The target was guanylate kinase from the Bacteroidota/Chlorobiota group.

Target sequence: MLFVICASSGAGKTTIIRELFKRFPAISFSVSATTRNKRPNETDGKDYHFISIEEFNAKKANNEFIETEEVHGNFYGTLKREVEPFLNSKDIMILDVDVKGALNIKDLYKEAVTVFIDVPYEVLVSRLKRRNTETEAEIEKRSSRIKMEAELKHRFDYIVDNSAGIDKAVSETEKIINKYIA

Starting minibinder: MRGKKIADLTEDEIEEVLDAAFERYDLPDSFRRFLNRLLYGMYRDGGEFPDETVAEFEEYVAEYVRARQ

Here is the predicted structure of the unmutated complex.
């Protein structure tokens, strides 16, 4: 099972993933390629595929990544070959991607299971305002993105409501996963 | 460092927090990868846990370990 979870920022996606790791001890999280340096306690091919920027760019040009991102000046990419074995497996792989990434994965792999974690727009905007770390212009840009992302939620296989408490949303997500691995 | 917010950590401090967890516990490879993405990705996600402290993160890892026993 390739399990693709998506949400707008602040919707509780990470909290749900944290709980899923506790409930499904055999959950897999893909080995990404990265351009950052390996730490002494990390193992190449287990924690990441540690590659050069030149190698990363070559793989990207060859369409070997499902998605790529930049975090703190380093590139990360999810390799197609790492996720493809899970498409028709009882083993679970979680992909944590943005809305457009999730829809692209579904176009590439019809067997992928896509889930949108849904919280009312007003709740998400209020969470942004409570931070007090951003300008009104930045809040407006993030709010507009949240609204646009929510317009795409009906293109997902499942919508999980996370407005009524985390335990309910985690239980619903668990039920969805169990449909495919039972 | 335990009272610091993860969002306020330097990259070197994030490495120290992860290394401490990986040395203290024998964690499955997939969970280690999730923790790496969680801490290095928090600044990108910006929104879910702006106030989460190092102590709260360490408690989550301890809870995971207890749940697997």
């Amino acid at each position: 099972m390739l399990f693709v979870i998506c949400a707008s920022s602040g919707a509780g996606k990470t909290t749900i993933i944290r709980e899923l790791f506790k409930r499904f001890p055999a959950i897999s999280f893909s080995v990404s390629a990265t351009t950052r340096n390996k730490r002494p306690n990390e193992t190449d091919g287990k924690d990441y595929h540690f590659i050069s920027i030149e190698e990363f760019n070559a793989k990207k040009a060859n369409n070997e990544f499902i998605e790529t991102e930049e975090v703190h000046g380093n590139f990360y990419g999810t390799l197609k070959r790492e996720v493809e074995p899970f498409l028709n497996s009882k083993d679970i792989m979680i992909l944590d991607v943005d809305v457009k990434g999730a829809l692209n994965i579904k176009d590439l792999y019809k067997e992928a299971v896509t889930v949108f974690i849904d919280v009312p727009y007003e709740v998400l905007v209020s969470r942004l305002k409570r931070r007090n770390t951003e300008t009104e212009a930045e809040i407006e840009k993030r709010s507009s993105r949240i609204k646009m992302e929510a317009e795409l939620k009906h293109r997902f296989d499942y919508i999980v409501d996370n407005s009524a408490g985390i335990d309910k949303a985690v239980s619903e997500t668990e039920k969805i996963i169990n449909k495919y691995i039972a | 460092m335990r009272g610091k917010k993860i969002a306020d950590l330097t990259e070197d401090e994030i490495e120290e927090v992860l290394d401490a967890a990986f040395e203290r516990y024998d964690l499955p490879d997939s969970f280690r990868r999730f923790l790496n993405r969680l801490l290095y990705g928090m600044y990108r996600d910006g929104g879910e846990f702006p106030d989460e402290t190092v102590a709260e993160f360490e408690e989550y890892v301890a809870e995971y370990v207890r749940a697997r026993q």

Every structure and binding verdict below came from computation, with nothing measured experimentally.

## Mutant 1: R33E, P50R, R68L

Binder R33, in helix 2, hydrogen-bonded to the backbone of target F29, S30 and K46. Loop residue P50 touched target R131, and R68 in helix 3 engaged target P25. Annotation for these mutations: predicted to reduce affinity. The binder moved, E33 lost the hydrogen bonds, and R50 and L68 found no lasting partner. A carboxylate near target D47 may have been unfavorable, but no mutation was isolated. The starting design remained the parent.

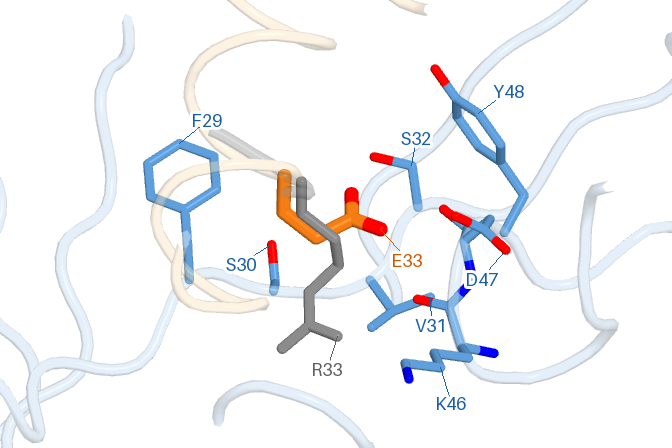
R33E near target F29, V31, K46 and D47, with the old side chain gray, the new one orange and target residues blue. Dashes in these pictures mark polar contacts in a single prediction; the text goes by what most predictions agree on, which may be fewer bonds.

## Mutant 2: F31P

Binder F31, in helix 2, rested against target F21. Scored against the parent, F31P was predicted to bind far worse. The complex could not be placed reliably. Proline probably disturbed the helix as well as removing an aromatic contact.

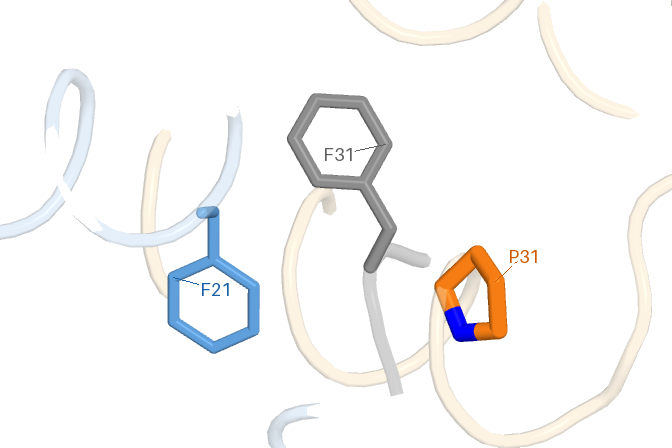
F31P beside target F21.

## Mutant 3: E52A, Y64M

Binder loop residue E52 formed a salt bridge with target R18, while Y64 in helix 3 lay against target F21 and K22. With both mutations, predicted binding deteriorated sharply. No trustworthy docked structure emerged, so contacts could not show which change was responsible.

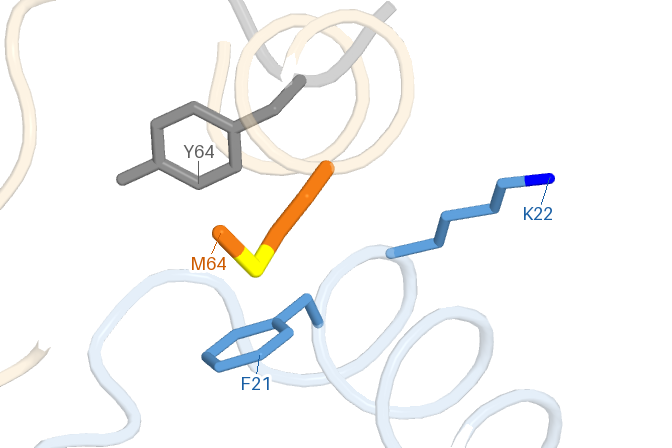
Y64M beside target F21 and K22.

## Mutant 4: F22A, R33I, R44K

Binder F22, in helix 1, grazed target R39. In helix 2, R33 bonded to the target backbone, and R44 paired with target E69 and touched V71. Annotation for the trio: predicted affinity-neutral, so the parent stayed. A22 lost contact, I33 touched target F29, and K44 only brushed target H72. Gains elsewhere, including a salt bridge from binder E15 to target R39, may have compensated.

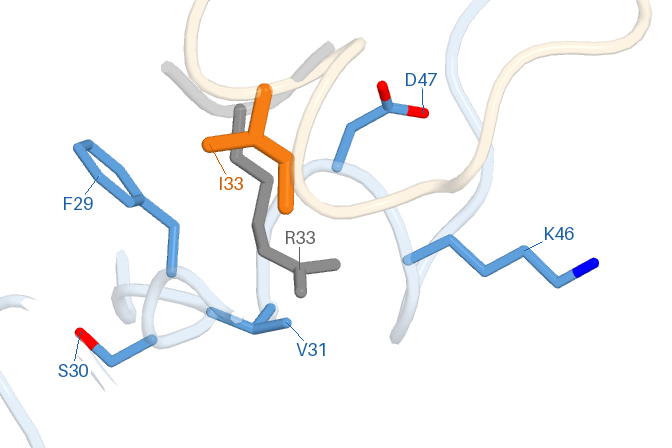
R33I with target F29, V31 and D47.

## Mutant 5: D45Y, E48L

In the binder loop, D45 skimmed target R142, and E48 hydrogen-bonded to the backbone of target G12, K13 and T14. The double mutant's modelled binding was judged equivalent to the parent's. Y45 had no stable partner, while L48 leaned on target R142 and bonded to target R131 through its own backbone. The loop apparently traded one attachment for another.

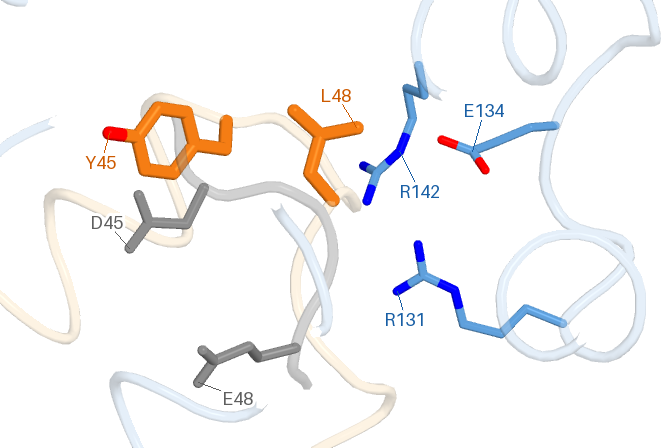
E48L and D45Y near target R131, E134 and R142, with the old binder overlaid on the new pose.

## Mutant 6: R37Y, E48S

Binder R37, in helix 2, touched target F29 and formed salt bridges with target E69 and D96. Binder E48 held the target's G12–T14 backbone. After both mutations, predicted binding held steady. Y37 kept the F29 contact and hydrogen-bonded to D96, while S48 scarcely reached T14. Tyrosine's ring and hydroxyl may have partly stood in for arginine.

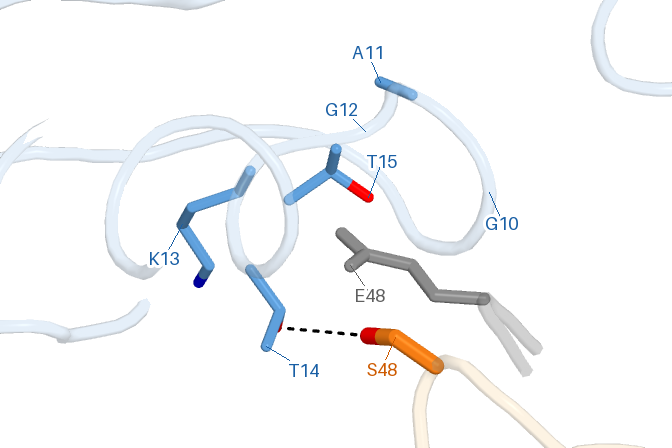
E48S beside the target stretch from G10 to T15.

## Mutant 7: R33M

Besides its hydrogen bonds, binder R33 made side-by-side contact with target F29, S30, V31 and D47. Annotation for R33M: affinity-neutral in the prediction. Methionine kept the F29 and D47 contacts without the bonds, and binder N36 gained a hydrogen bond to D47. This single change suggested that position 33 did not need a positive charge.

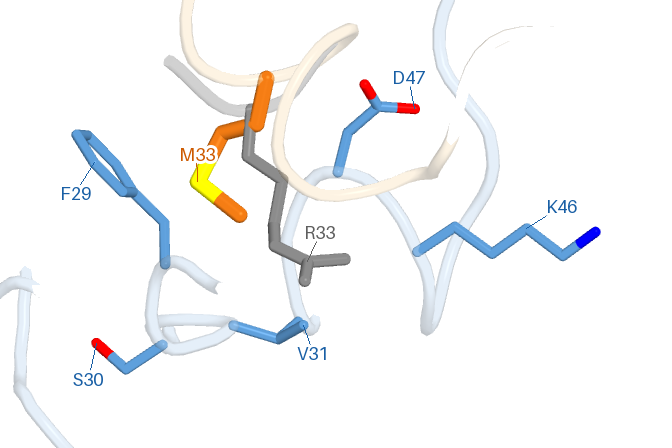
R33M with target F29, K46 and D47.

## Mutant 8: S30L

Binder S30, early in helix 2, sat against target S28 and F29 and hydrogen-bonded to the F29 backbone. Compared with the parent, S30L was predicted to bind far worse. Leucine touched target A26 and S28 but lost F29, as did binder R33. A bulky side chain without a hydroxyl probably kept this end of the helix from seating closely.

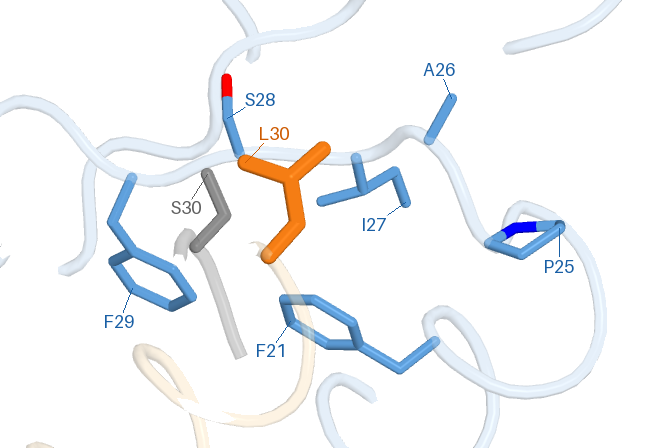
S30L near target A26, S28 and F29.

## Mutant 9: E15N, S30N, R33F

Binder E15, in helix 1, touched target R39, while binder S30 and R33 both bonded to the target F29 backbone. With these mutations, modelled binding deteriorated. The binder repositioned: N15 bonded to target N41, N30 bonded to the backbone of target P25 and I27, and F33 touched target F29 and D47. The new bonds apparently did not replace those to F29, though no single mutation could be blamed.

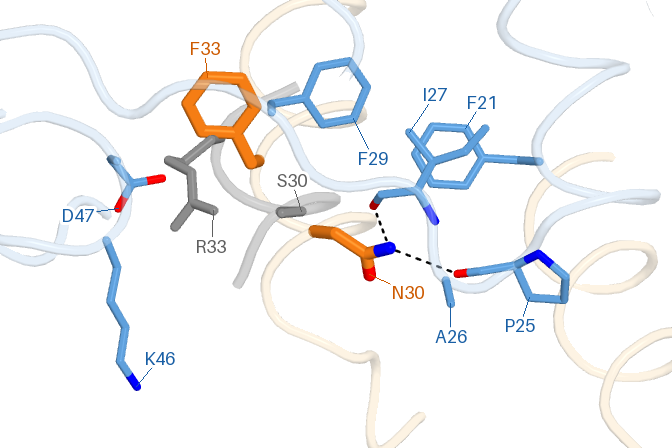
R33F and S30N near target P25, I27, F29 and D47.

## Mutant 10: D45E

Binder D45 made only glancing contact with target R142. Annotation for D45E: predicted affinity-neutral. The longer side chain reached target R145 for a salt bridge, but binder E48 lost its bonds to the backbone of target K13 and T14. Gain and loss may have cancelled.

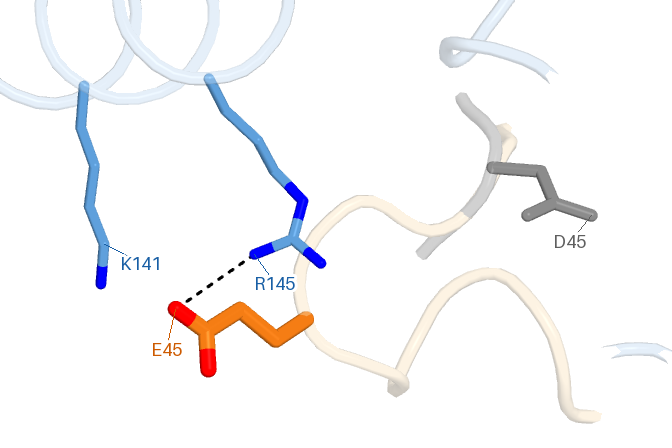
D45E near target K141 and R145, with the old binder superimposed on the new pose.

## Mutant 11: S30M, E48Y, E63N

Binder S30 bonded to target F29, E48 held target G12–T14, and E63 in helix 3 paired with target K22. Set against the parent, the mutant's computed binding was judged worse. M30 touched only target S28, Y48 brushed target S9 and R142, and N63 disengaged. Binder R37 also lost its salt bridges. Given S30L, bulk at position 30 was a plausible but unisolated cause.

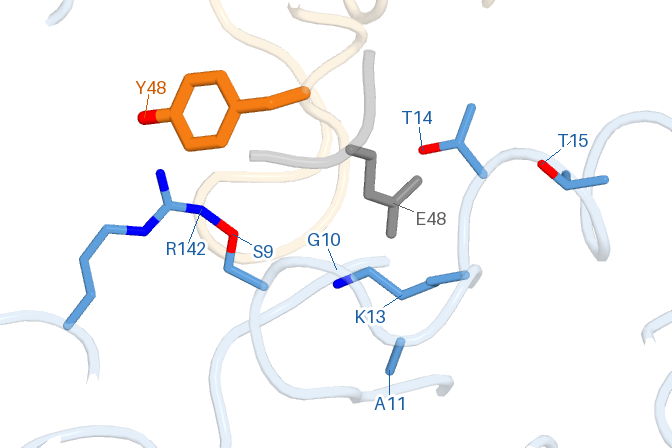
E48Y near target S9, K13, T14 and R142.

## Mutant 12: R33N, Y40R, E63R

Binder R33 bonded to the target backbone, Y40 in helix 2 lightly contacted target R36, R39 and V71, and E63 paired with target K22. With all three mutated, predicted binding deteriorated. N33 kept a bond to target F29, and R40 engaged target Y48, E69 and Y76. However, R63 lost K22, and binder S30 lost its bond to F29. These losses, perhaps with repulsion between R63 and K22, may have outweighed the gains.

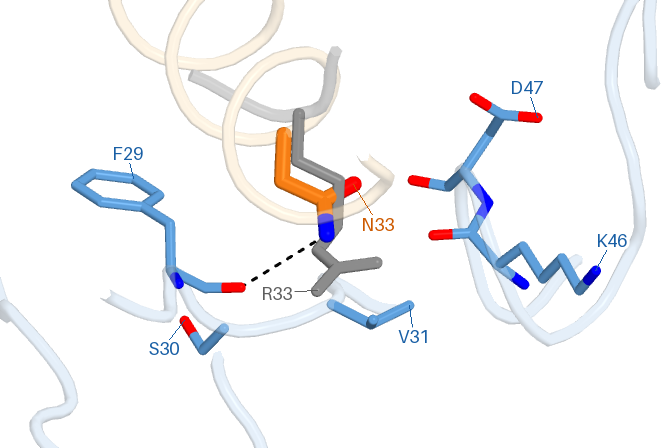
R33N with target F29, S30 and V31.

## Mutant 13: E15S, L38M

Binder E15 lay against target R39, and L38 in helix 2 against target R18. Annotation for the pair: predicted to enhance affinity. Both mutations entered the new parent. M38 spanned target T14 and R18, S15 just grazed target R39 and N41, and binder E11 replaced D19 as the salt-bridge partner of R39. Methionine's reach or the rearrangement around R39 may have helped, but their effects were not separated.

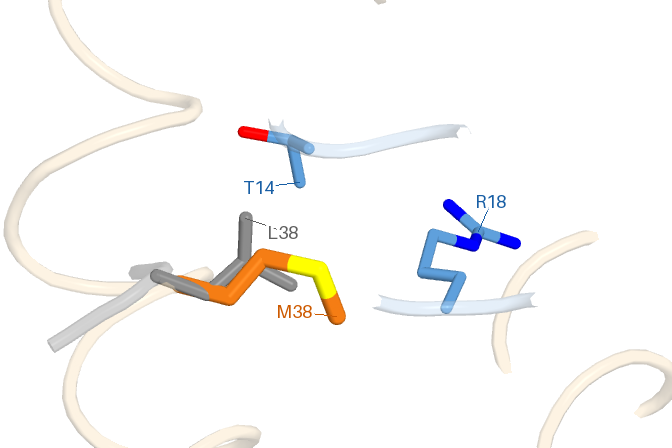
L38M beside target T14 and R18.

## Mutant 14: E16A, D19L

In binder helix 1, E16 had no regular target partner and D19 only skimmed target N41. The mutant was scored against the new parent, and its predicted binding was equivalent. A16 stayed out of contact, while L19 settled against N41, as did binder L18. The added contacts brought no evident benefit, and the parent was retained.

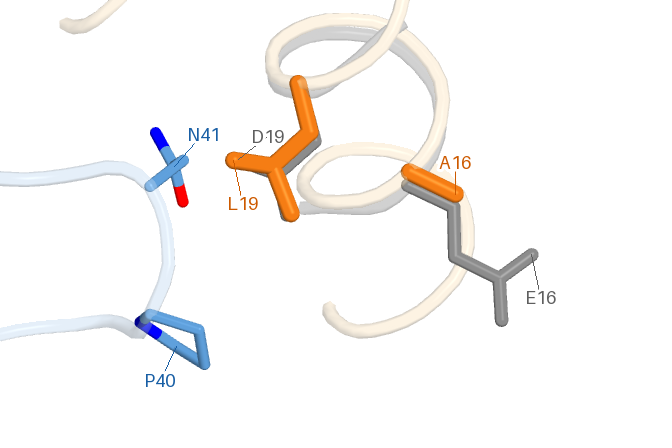
D19L and E16A with target P40 and N41.

## Mutant 15: D19L, E48D, F49D

Binder D19 skimmed target N41, E48 bonded to target K13 and T14, and loop residue F49 rested on target T14, T15 and R18. With these mutations, predicted binding improved, and all three were carried forward. D48 hydrogen-bonded along the target backbone from G12 to T15, L19 touched N41, and D49 had no persistent contact. The shorter carboxylate probably suited the backbone amides at the start of that target helix. D19L had appeared in a neutral mutant, which pointed toward the loop changes without proving either.

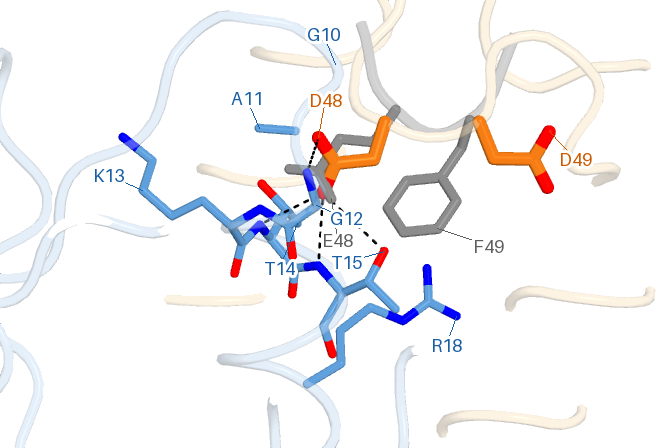
E48D and F49D near target G12, K13, T14, T15 and R18.

## Mutant 16: M38L, R68K

Binder M38 touched target T14 and R18, and R68 touched target P25. Annotation for these mutations: predicted affinity-neutral, and neither was kept. L38 retained both contacts, while K68 bonded to the backbone of target F21, F24 and P25. Methionine seemed dispensable here, unless K68 masked its loss.

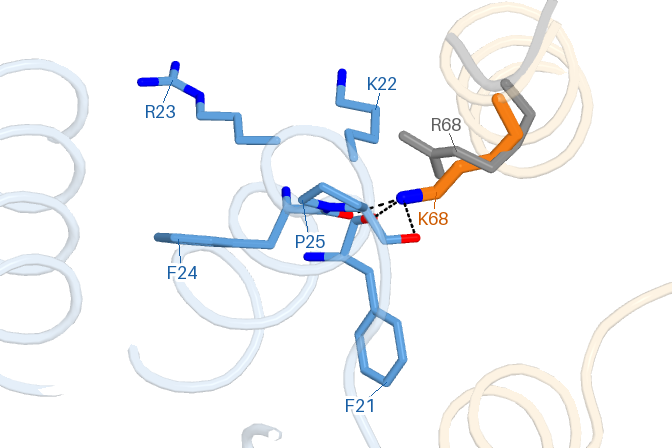
R68K near target F21, F24 and P25.

## Mutant 17: S30L, R32K

Binder S30 bonded to target F29. R32, also in helix 2, paired with target D47 and bonded to the target N41 backbone. Relative to the parent, modelled binding was judged far worse. L30 again touched target A26 and S28, binder R33 again lost F29, and K32 held nothing consistently. S30L probably explained much of the drop, leaving the cost of R32K uncertain.

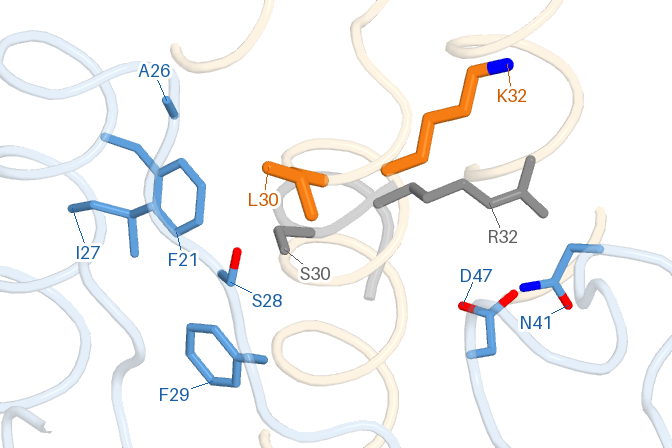
S30L and R32K near target A26, S28, F29, N41 and D47.

## Mutant 18: E52M

Binder E52 still formed its salt bridge with target R18. With E52M, predicted binding improved over the parent, and the mutation was kept. M52 itself made no lasting contact, but the binder resettled, with S15 moving from target N41 to R39 and N36 touching target Y48. The benefit was presumably indirect, perhaps from freeing the loop. It also cast suspicion on Y64M in mutant 3, although that mutant had alanine at 52 and a different parent.

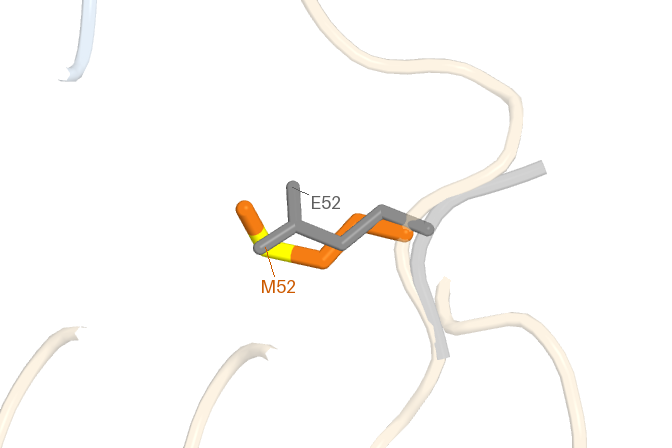
E52M, with the old binder overlaid on the new pose and no target residue near enough to draw.

## The resulting design

Mutant 18 was the best overall, carrying E15S, D19L, L38M, E48D, F49D and E52M. It was predicted to bind far better than the start, with a confidently modelled interface.

Final sequence: MRGKKIADLTEDEISEVLLAAFERYDLPDSFRRFLNRMLYGMYRDGGDDPDMTVAEFEEYVAEYVRARQ

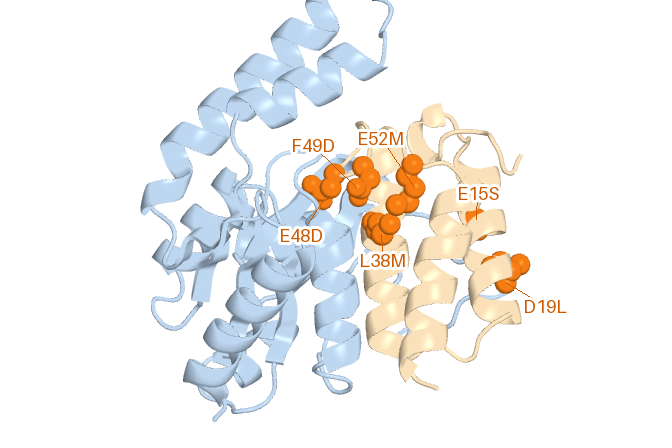
The whole final complex, with the target pale blue, the binder pale orange and side chains that differ from the start as orange spheres.

## What the predictions favored

Binder helix 2 carried the core of the interface. The clearest preference was for small, hydrogen-bonding S30 against the target F29 backbone. Aromatic F31 and F34 covered target F21, with F34 also reaching target I17 and F29. Binder R32, R37 and R44 paired with target D47, E67 and E69, respectively. Position 33 tolerated methionine, and mutants containing I33 or Y37 were neutral.

Around this core, acidic E11 and D12 and small polar S15 met target R39, while aromatic Y60 and Y64 lay along the target helix bearing R18. Position 38 accepted methionine or leucine near target T14. The favored loop had aspartates at 48 and 49, which ended up beside target K13 and T14, and uncharged methionine at 52.

The predictions argued most strongly against bulk at binder position 30 and proline at 31. Replacing R32, E63 or Y64 looked risky, though each was tested only in combination. Extra peripheral contacts often brought no predicted gain, so a new salt bridge was best judged by what it did to the whole interface.